Sequence edits to an antibody Fv against a CspA-family stress protein

The target is a stress protein of the CspA family, whose members are small cold-shock proteins that typically bind single-stranded nucleic acids.

Target sequence: MQEGTVKFFNEAKGFGFITPADGSKDIFVHSSGLNTRSIQENDKVVFDVQKSDKGLNAVNVKLA

Starting Fv: VH: DVQLVESGGGLVQPGGSRKLSCAASGFTFSKYAMHWVRQAPEMGLEWVAYIQAGNNRQYYGDTVKGRFTISRDNPKNTLFLQMTSLRSEDTAMYYCARELGDMFEPIFSMAYWGQGTSVTVSS VL: NIMLTQSPSSLAVSAGERVTMSCKSTQSLFQKNLKRILLAWYQQKPGQSPKLLIYWASTRASGVPDRFTGSGSGTDFTLTINSVQPEDLAVYYCHQSYDGDTFGGGTKLEIK

This is the structural model for those sequences.
């Protein structure tokens, strides 16, 4: 479980990025990885990190 | 091999309804956003609708909003376009298309296309 | 709504000639978080489905010959065919995916 802040989220295209609180690189999030209806820029979130064929992505994303 | 095969076209009267299908194979269907694009006779391409990977969020072009519904059945690898309140302006070849990137790689360009199915709206 | 304007609407050239066609967007297509320009080019030969040629404004799709070059930034984009071949007879469409999805009106390329 990590904490972060939403950098941006595009609802129509279903993707965005989260800036982790620990200072690591921004992490990709797809709308399928949200455990909330939506997120937007500057929302505080908690999330897990998953590895896919394309790199790391956030999953189980919830508003903090 | 990625394959997309549209079906369900044909002749329909104005005000009528028609449901198009697109059978997909050769890839993990649920990981990809899917599109419908149409082309009226002797005309250019017009984007119709799109449905996100991994969920059922849908988006529509202004000319079809409120009349058309895009949907998918992931276990059956099938994309649908339910058309209602059809007008003569909806006469076109209808293509389904898959994006180049999957839900973890945001490349929204449509890399794979079916051969299309023709819909004619005429009295 | 983002509109794409393609020009010319049609042109005819001899095989071996260089062809340039334009696509202009009503707003920038640069997505700053992806660091990509969300513009693509498609080729549609007579009686065929569209085929992706170029994505991210300048990246050739797999199997696309080197003679096809995409360029441009901001709102102004160009597709160039350096030495036109007979099989390049087609209509060429630009497409944006920055906000919704929009196709340009197309440029029809004919061989004299």
């Amino acid at each position: 479980m990590q904490e972060g802040t939403v950098k941006f989220f595009n609802e129509a295209k279903g993707f965005g990025f989260i800036t982790p609180a620990d200072g690591s690189k921004d992490i990709f999030v797809h709308s399928s990885g949200l455990n909330t209806r939506s997120i937007q820029e500057n929302d505080k979130v908690v999330f897990d990190v998953q590895k896919s064929d394309k790199g790391l992505n956030a999953v189980n994303v919830k508003l903090a | 091999d990625v394959q997309l095969v549209e079906s369900g076209g044909g002749l329909v009267q104005p005000g009528g309804s028609r449901k198009l299908s697109c059978a997909a194979s050769g890839f993990t269907f649920s990981k990809y956003a899917m599109h419908w694009v149409r082309q009226a006779p002797e005309m250019g391409l017009e984007w119709v609708a799109y449905i996100q990977a991994g969920n059922n969020r849908q988006y529509y072009g202004d000319t079809v909003k409120g009349r058309f519904t895009i949907s998918r059945d992931n276990p059956k690898n099938t994309l649908f376009l339910q058309m209602t309140s059809l007008r003569s302006e909806d006469t076109a070849m209808y293509y389904c298309a898959r994006e180049l990137g999957d839900m973890f790689e945001p490349i929204f360009s449509m890399a794979y296309w079916g051969q299309g199915t023709s819909v004619t709206v005429s009295s | 709504n983002i509109m794409l304007t393609q020009s010319p609407s049609s042109l005819a050239v001899s095989a071996g000639e260089r062809v340039t066609m334009s696509c202009k967007s009503t707003q920038s297509l640069f997505q700053k978080n992806l660091k990509r320009i969300l513009l693509a080019w498609y080729q549609q030969k007579p009686g065929q489905s569209p085929k992706l040629l170029i994505y991210w404004a300048s990246t050739r799709a797999s199997g696309v010959p080197d003679r096809f070059t995409g360029s441009g930034s901001g709102t102004d984009f160009t597709l160039t065919i350096n030495s036109v071949q007979p099989e390049d007879l087609a209509v060429y469409y630009c497409h944006q995916s920055y906000d919704g999805d929009t196709f340009g009106g197309g440029t029809k390329l004919e061989i004299k």

The site comprises strands bearing the aromatic residues F8, F15, F17, F28 and H30, loops carrying E11 to K13 and S52 to K54, and a short helix with S31. Numbering is sequential along each chain. Antibody residues are marked VH or VL, and unmarked residues belong to the target. All structures are computer models, and all effects on binding are predicted from them rather than measured.

Trial 1. Per the model, VH R57K + VL N33Y probably boosts affinity over the starting design. In CDR-L1, VL Y33 keeps the asparagine's packing on F8 and F17 and also reaches K7. In CDR-H2, VH K57 only grazes R37, giving up the arginine's salt bridge with E11 and hydrogen bond to the R37 backbone. The tyrosine ring, well suited to an aromatic surface, seems the likelier source of the gain, although neither edit is tested alone. Both are carried forward.

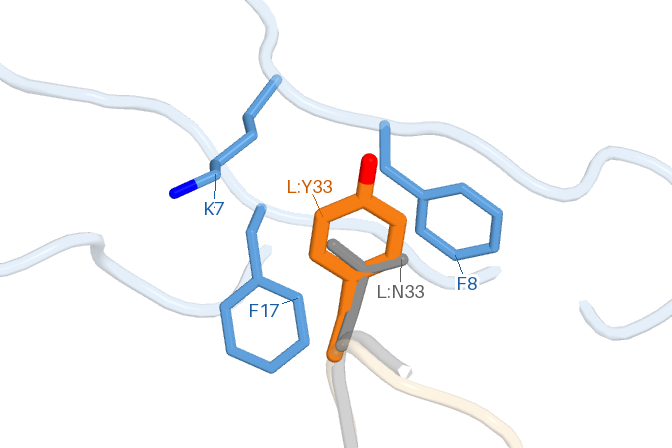
VL N33Y beside target K7, F8 and F17, with the old side chain gray, the new one orange and target residues blue. Each close-up shows one of several predicted models, with close polar atoms joined by dashes; some don't hold up in repeat predictions, and the text doesn't count them.

Trial 2. For VH M103F + VL D101S, predicted binding shows a loss relative to the running best. VH F103, in CDR-H3, still packs on H30 and adds a backbone hydrogen bond to N57, while neighbouring VH F104 shifts from K54 toward Q50. VL S101 forfeits the aspartate's salt bridge with K13. New hydrogen bonds from the CDR-L3 backbone to K13 apparently do not compensate.

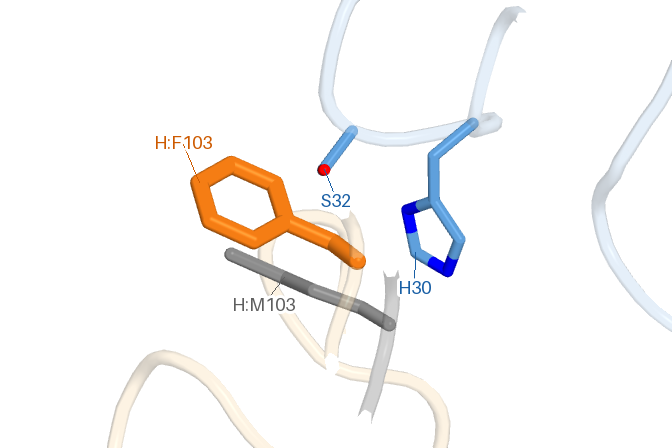
VH M103F beside target H30 and S32.

Trial 3. The modelled grip of the VH A53P + VH M103A + VL Y98L variant is looser than that of the running best. VH P53 settles against H30, VH A103 retains contact with it, and VL L98 loses the tyrosine's faint touch on N10. As in trial 2, VH F104 leaves K54 and VL Q31 leaves F8, suggesting that replacing the methionine disturbs the surrounding fit.

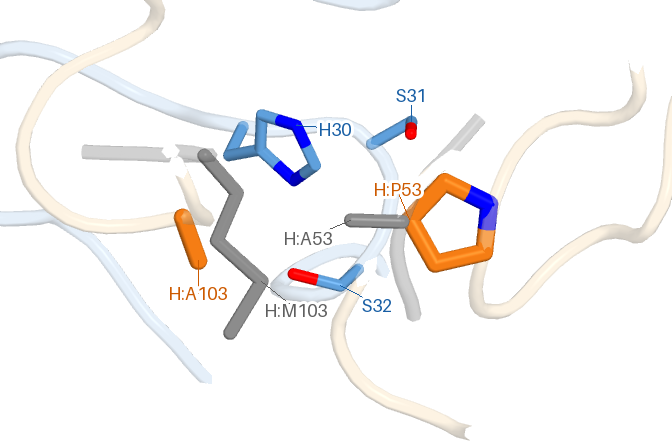
VH M103A and VH A53P beside target H30, S31 and S32.

Trial 4. Per the model, VH D102P + VL Y33F probably lowers affinity sharply. VL F33 preserves the tyrosine's packing, whereas VH P102 abandons the aspartate's salt bridge with K54, and VH F104 also disengages from that lysine. Proline restricts the backbone and may distort CDR-H3, though a cost from losing the tyrosine hydroxyl is not excluded.

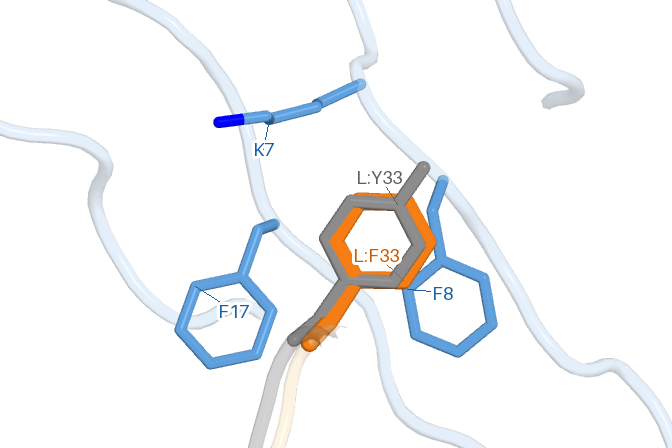
VL Y33F beside target K7, F8 and F17.

Trial 5. For VL L38Q + VL G100V, computed binding shows a gain over the running best. VL position 38 makes no lasting target contact either way, and VL V100 brushes A12 where glycine brushed K13. Elsewhere, VH N55 packs on S31, VH K57 hydrogen-bonds to the R37 backbone, and the VL Y98 backbone bonds to N10. The benefit may therefore be indirect, perhaps through a stiffer CDR-L3. Both edits are retained.

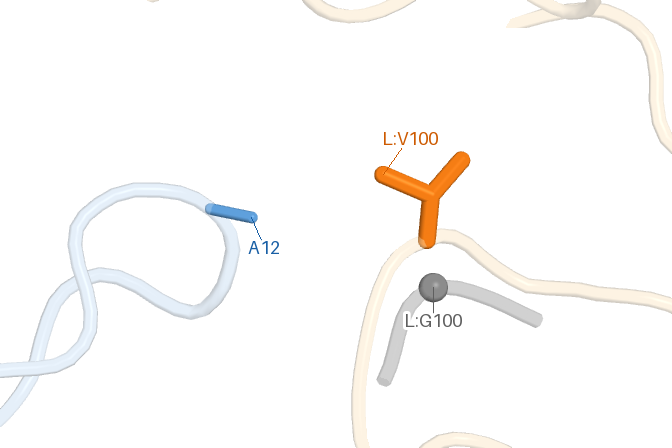
VL G100V beside target A12.

Trial 6. The predicted grip of the VH K57G + VH F108I + VL L34A variant is far looser than before. Beforehand, VH K57 engages E11 and R37, VH F108 lies against K13 and F15, and VL L34 covers F15 and F17. With all these side chains shrunk, the model cannot place the antibody reliably, so the loss cannot be apportioned.

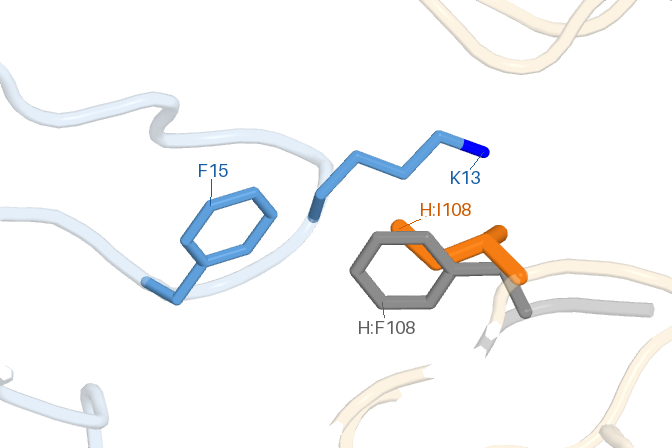
VH F108I beside target K13 and F15.

Trial 7. Per the model, VH K57R + VL Y33N, which reverses trial 1, probably weakens binding. Arginine makes the same E11 salt bridge and R37 backbone bond that lysine now does, but VL N33 no longer reaches K7. This again points to the larger side chain at VL position 33 as the useful member of the pair.

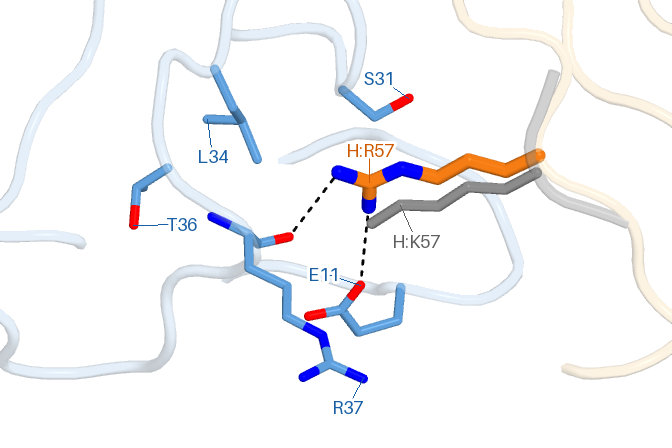
VH K57R beside target E11, S31, L34, T36 and R37.

Trial 8. For VH N55L + VH F104L + VL Y33V, predicted binding falls below the running best. VH L55 cannot make the asparagine's hydrogen bond to S31 and loses contact. VH L104 keeps K54 and N57 and adds F28. VL V33 trades K7 for F15, while VL L34 slips off F17. Either the lost polar bond or the rearranged packing could be responsible.

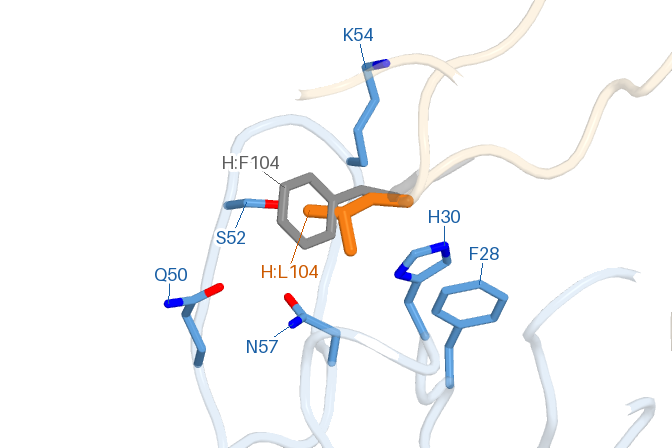
VH F104L beside target F28, H30, Q50, S52, K54 and N57.

Trial 9. The computed grip of the VH Q52R + VL L34V variant is much looser than before. VH Q52 hydrogen-bonds to S31 and the backbones of E11 and A12. Arginine drops the A12 bond while gaining an E11 salt bridge and packing on G14. Its length may crowd CDR-H2, since VH N55 loses S31 and VH K57 loses its R37 bond. The shorter VL V34 keeps F15 but misses F17.

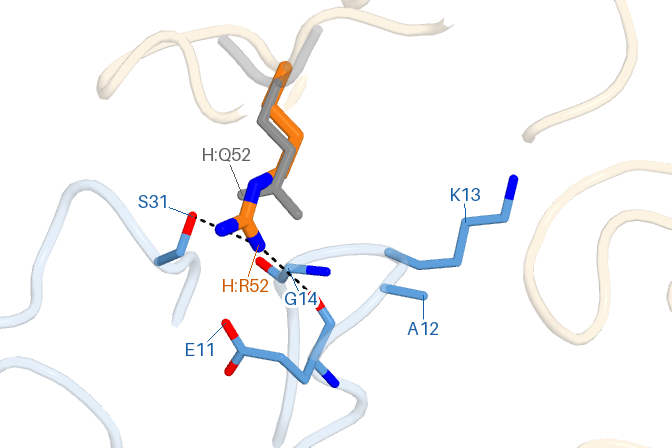
VH Q52R beside target E11, A12, K13, G14 and S31.

Trial 10. Per the model, VL Y33E + VL Q38F probably leaves affinity about unchanged. VL E33 spans K7, F8 and F17 as tyrosine does, and VL F38 gains packing on F15, while VH N55 packs less on S31. Reach may matter more than a ring at VL position 33, unless the new phenylalanine masks a loss. The running best stands.

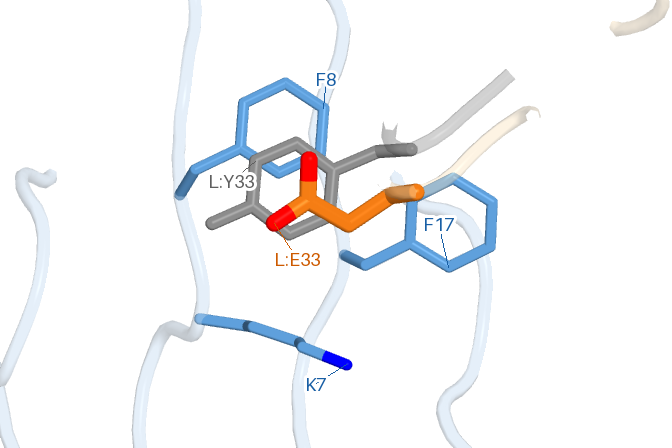
VL Y33E beside target K7, F8 and F17.

Trial 11. For VH Q52I + VL Y33L, modelled binding shows a large loss relative to the running best. VL L33 maintains the tyrosine's contacts. VH I52, lacking an amide, surrenders all the glutamine's hydrogen bonds, and VH N55 loses S31 while VH F104 loses N57. A nonpolar side chain probably leaves the target's polar groups here without partners.

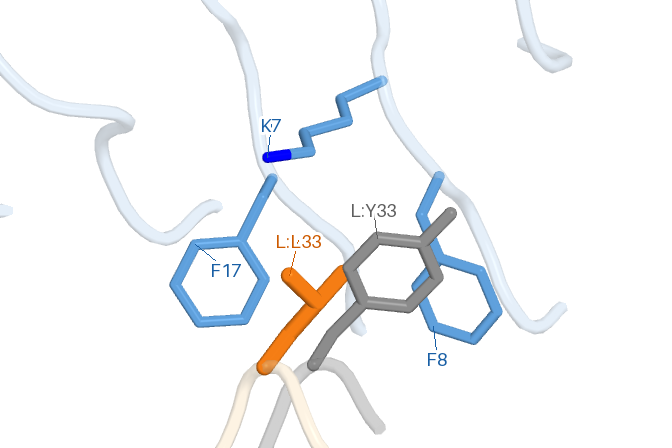
VL Y33L beside target K7, F8 and F17.

Trial 12. The predicted grip of the VH Y50L + VH D102Y + VH S109A variant is tighter than before. VH D102 by now barely reaches K54, whereas tyrosine packs against it and hydrogen-bonds to D53, plausibly suiting a loop that carries both charges. VH L50 gives up a hydrogen bond to the A12 backbone, and VH position 109 stays out of contact. All these edits are carried forward.

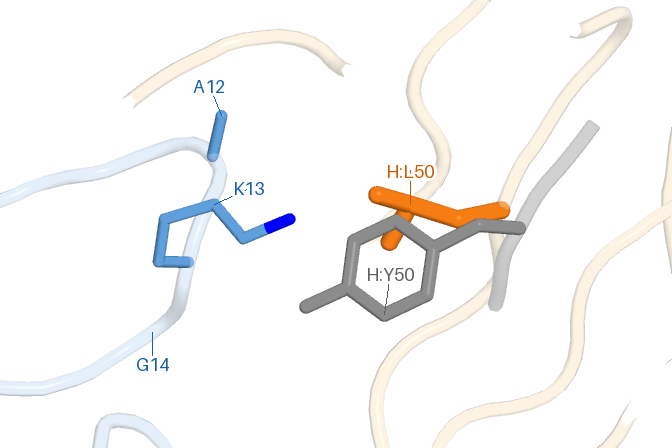
VH Y50L beside target A12, K13 and G14.

Trial 13. Per the model, VH L50Y + VH Y102D + VL V100G probably lowers affinity. VH D102 forms a K54 salt bridge but loses the D53 bond, and VH Y50 does not recover its bond to A12. With VL G100, the bond from VL Y98 to N10 disappears. These joint reversions support the earlier edits without ranking them.

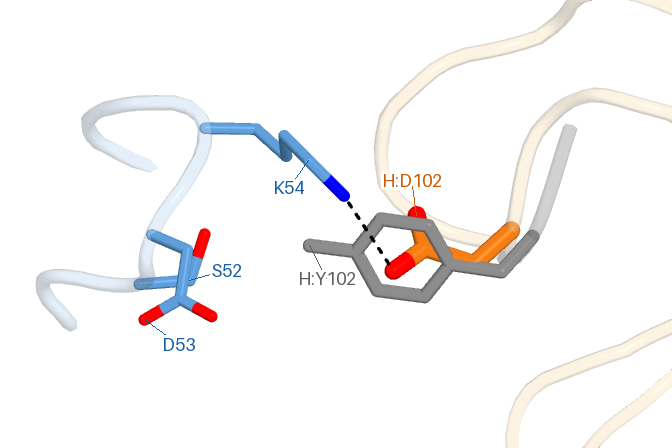
VH Y102D beside target S52, D53 and K54.

Trial 14. For VL D99A + VL D101G, predicted binding is weaker than for the running best. VL D99 contacts the target only lightly, and alanine does so even less. VL G101 loses the K13 salt bridge, and VL Y98 again loses N10. Together with trial 2, this suggests that K13 favors an acidic partner.

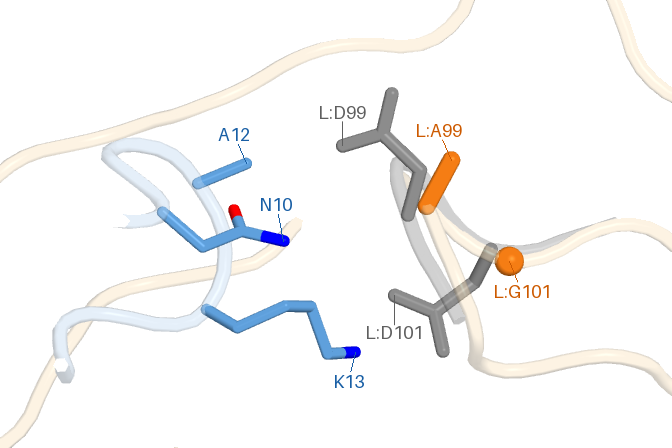
VL D99A and VL D101G beside target N10, A12 and K13.

Trial 15. The modelled grip of the VH Q52L + VH Y102V + VL D99E variant is far looser than before. VH L52 makes none of the glutamine's hydrogen bonds, VH V102 releases D53 and K54, and VL E99 remains peripheral. Every replacement of VH Q52 tried accompanies a large predicted loss, though always alongside other edits.

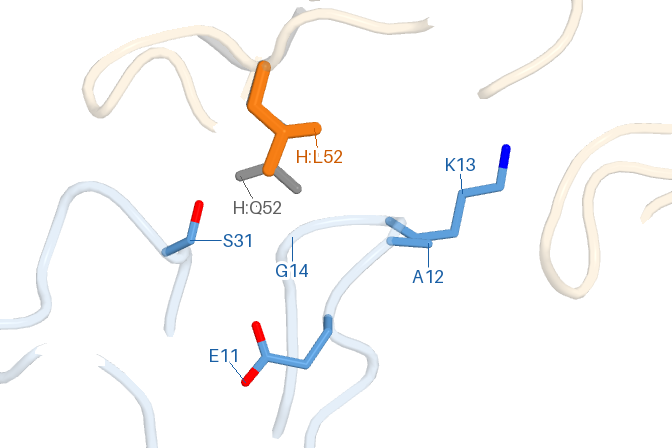
VH Q52L beside target E11, A12, K13, G14 and S31.

The best design is that of trial 12, carrying VH Y50L + R57K + D102Y + S109A and VL N33Y + L38Q + G100V. Its interface is modelled with confidence, and its predicted binding is far stronger than the starting design's.

Final Fv: VH: DVQLVESGGGLVQPGGSRKLSCAASGFTFSKYAMHWVRQAPEMGLEWVALIQAGNNKQYYGDTVKGRFTISRDNPKNTLFLQMTSLRSEDTAMYYCARELGYMFEPIFAMAYWGQGTSVTVSS VL: NIMLTQSPSSLAVSAGERVTMSCKSTQSLFQKYLKRIQLAWYQQKPGQSPKLLIYWASTRASGVPDRFTGSGSGTDFTLTINSVQPEDLAVYYCHQSYDVDTFGGGTKLEIK

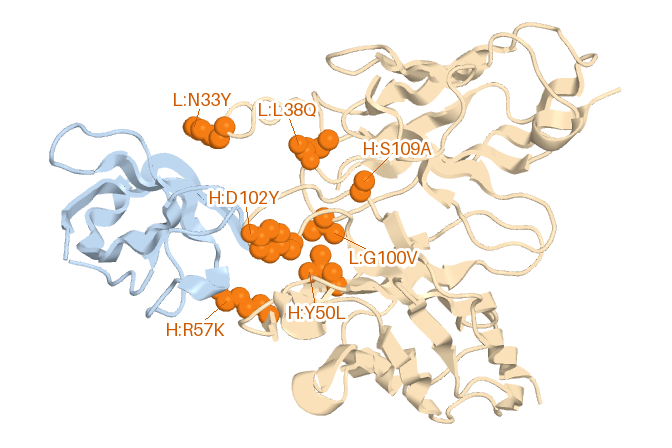
The final complex, with the target pale blue, the binder pale orange and side chains that differ from the start as orange spheres.

The predictions favor a binder that covers the target's aromatic face and supplies polar partners around it. The face takes a side chain long enough to span K7, F8 and F17 at VL position 33, such as tyrosine, together with hydrophobic bulk from VL L34 and VH M103, F104, P106 and F108. Around it, the models favor amides at VH Q52 and N55 for the E11–A12 backbone and S31, a base at VH position 57 for E11, and acids at VL D101 and VH E105 for K13 and K54. VH Y59 bonds to the E11 backbone, and tyrosine at VH position 102 engages both D53 and K54. With the caution that every edit is tested in combination, the predictions argue against replacing VH Q52 or M103, placing proline at VH position 102, removing the charge of VL D101, or shrinking the side chains over F15 and F17.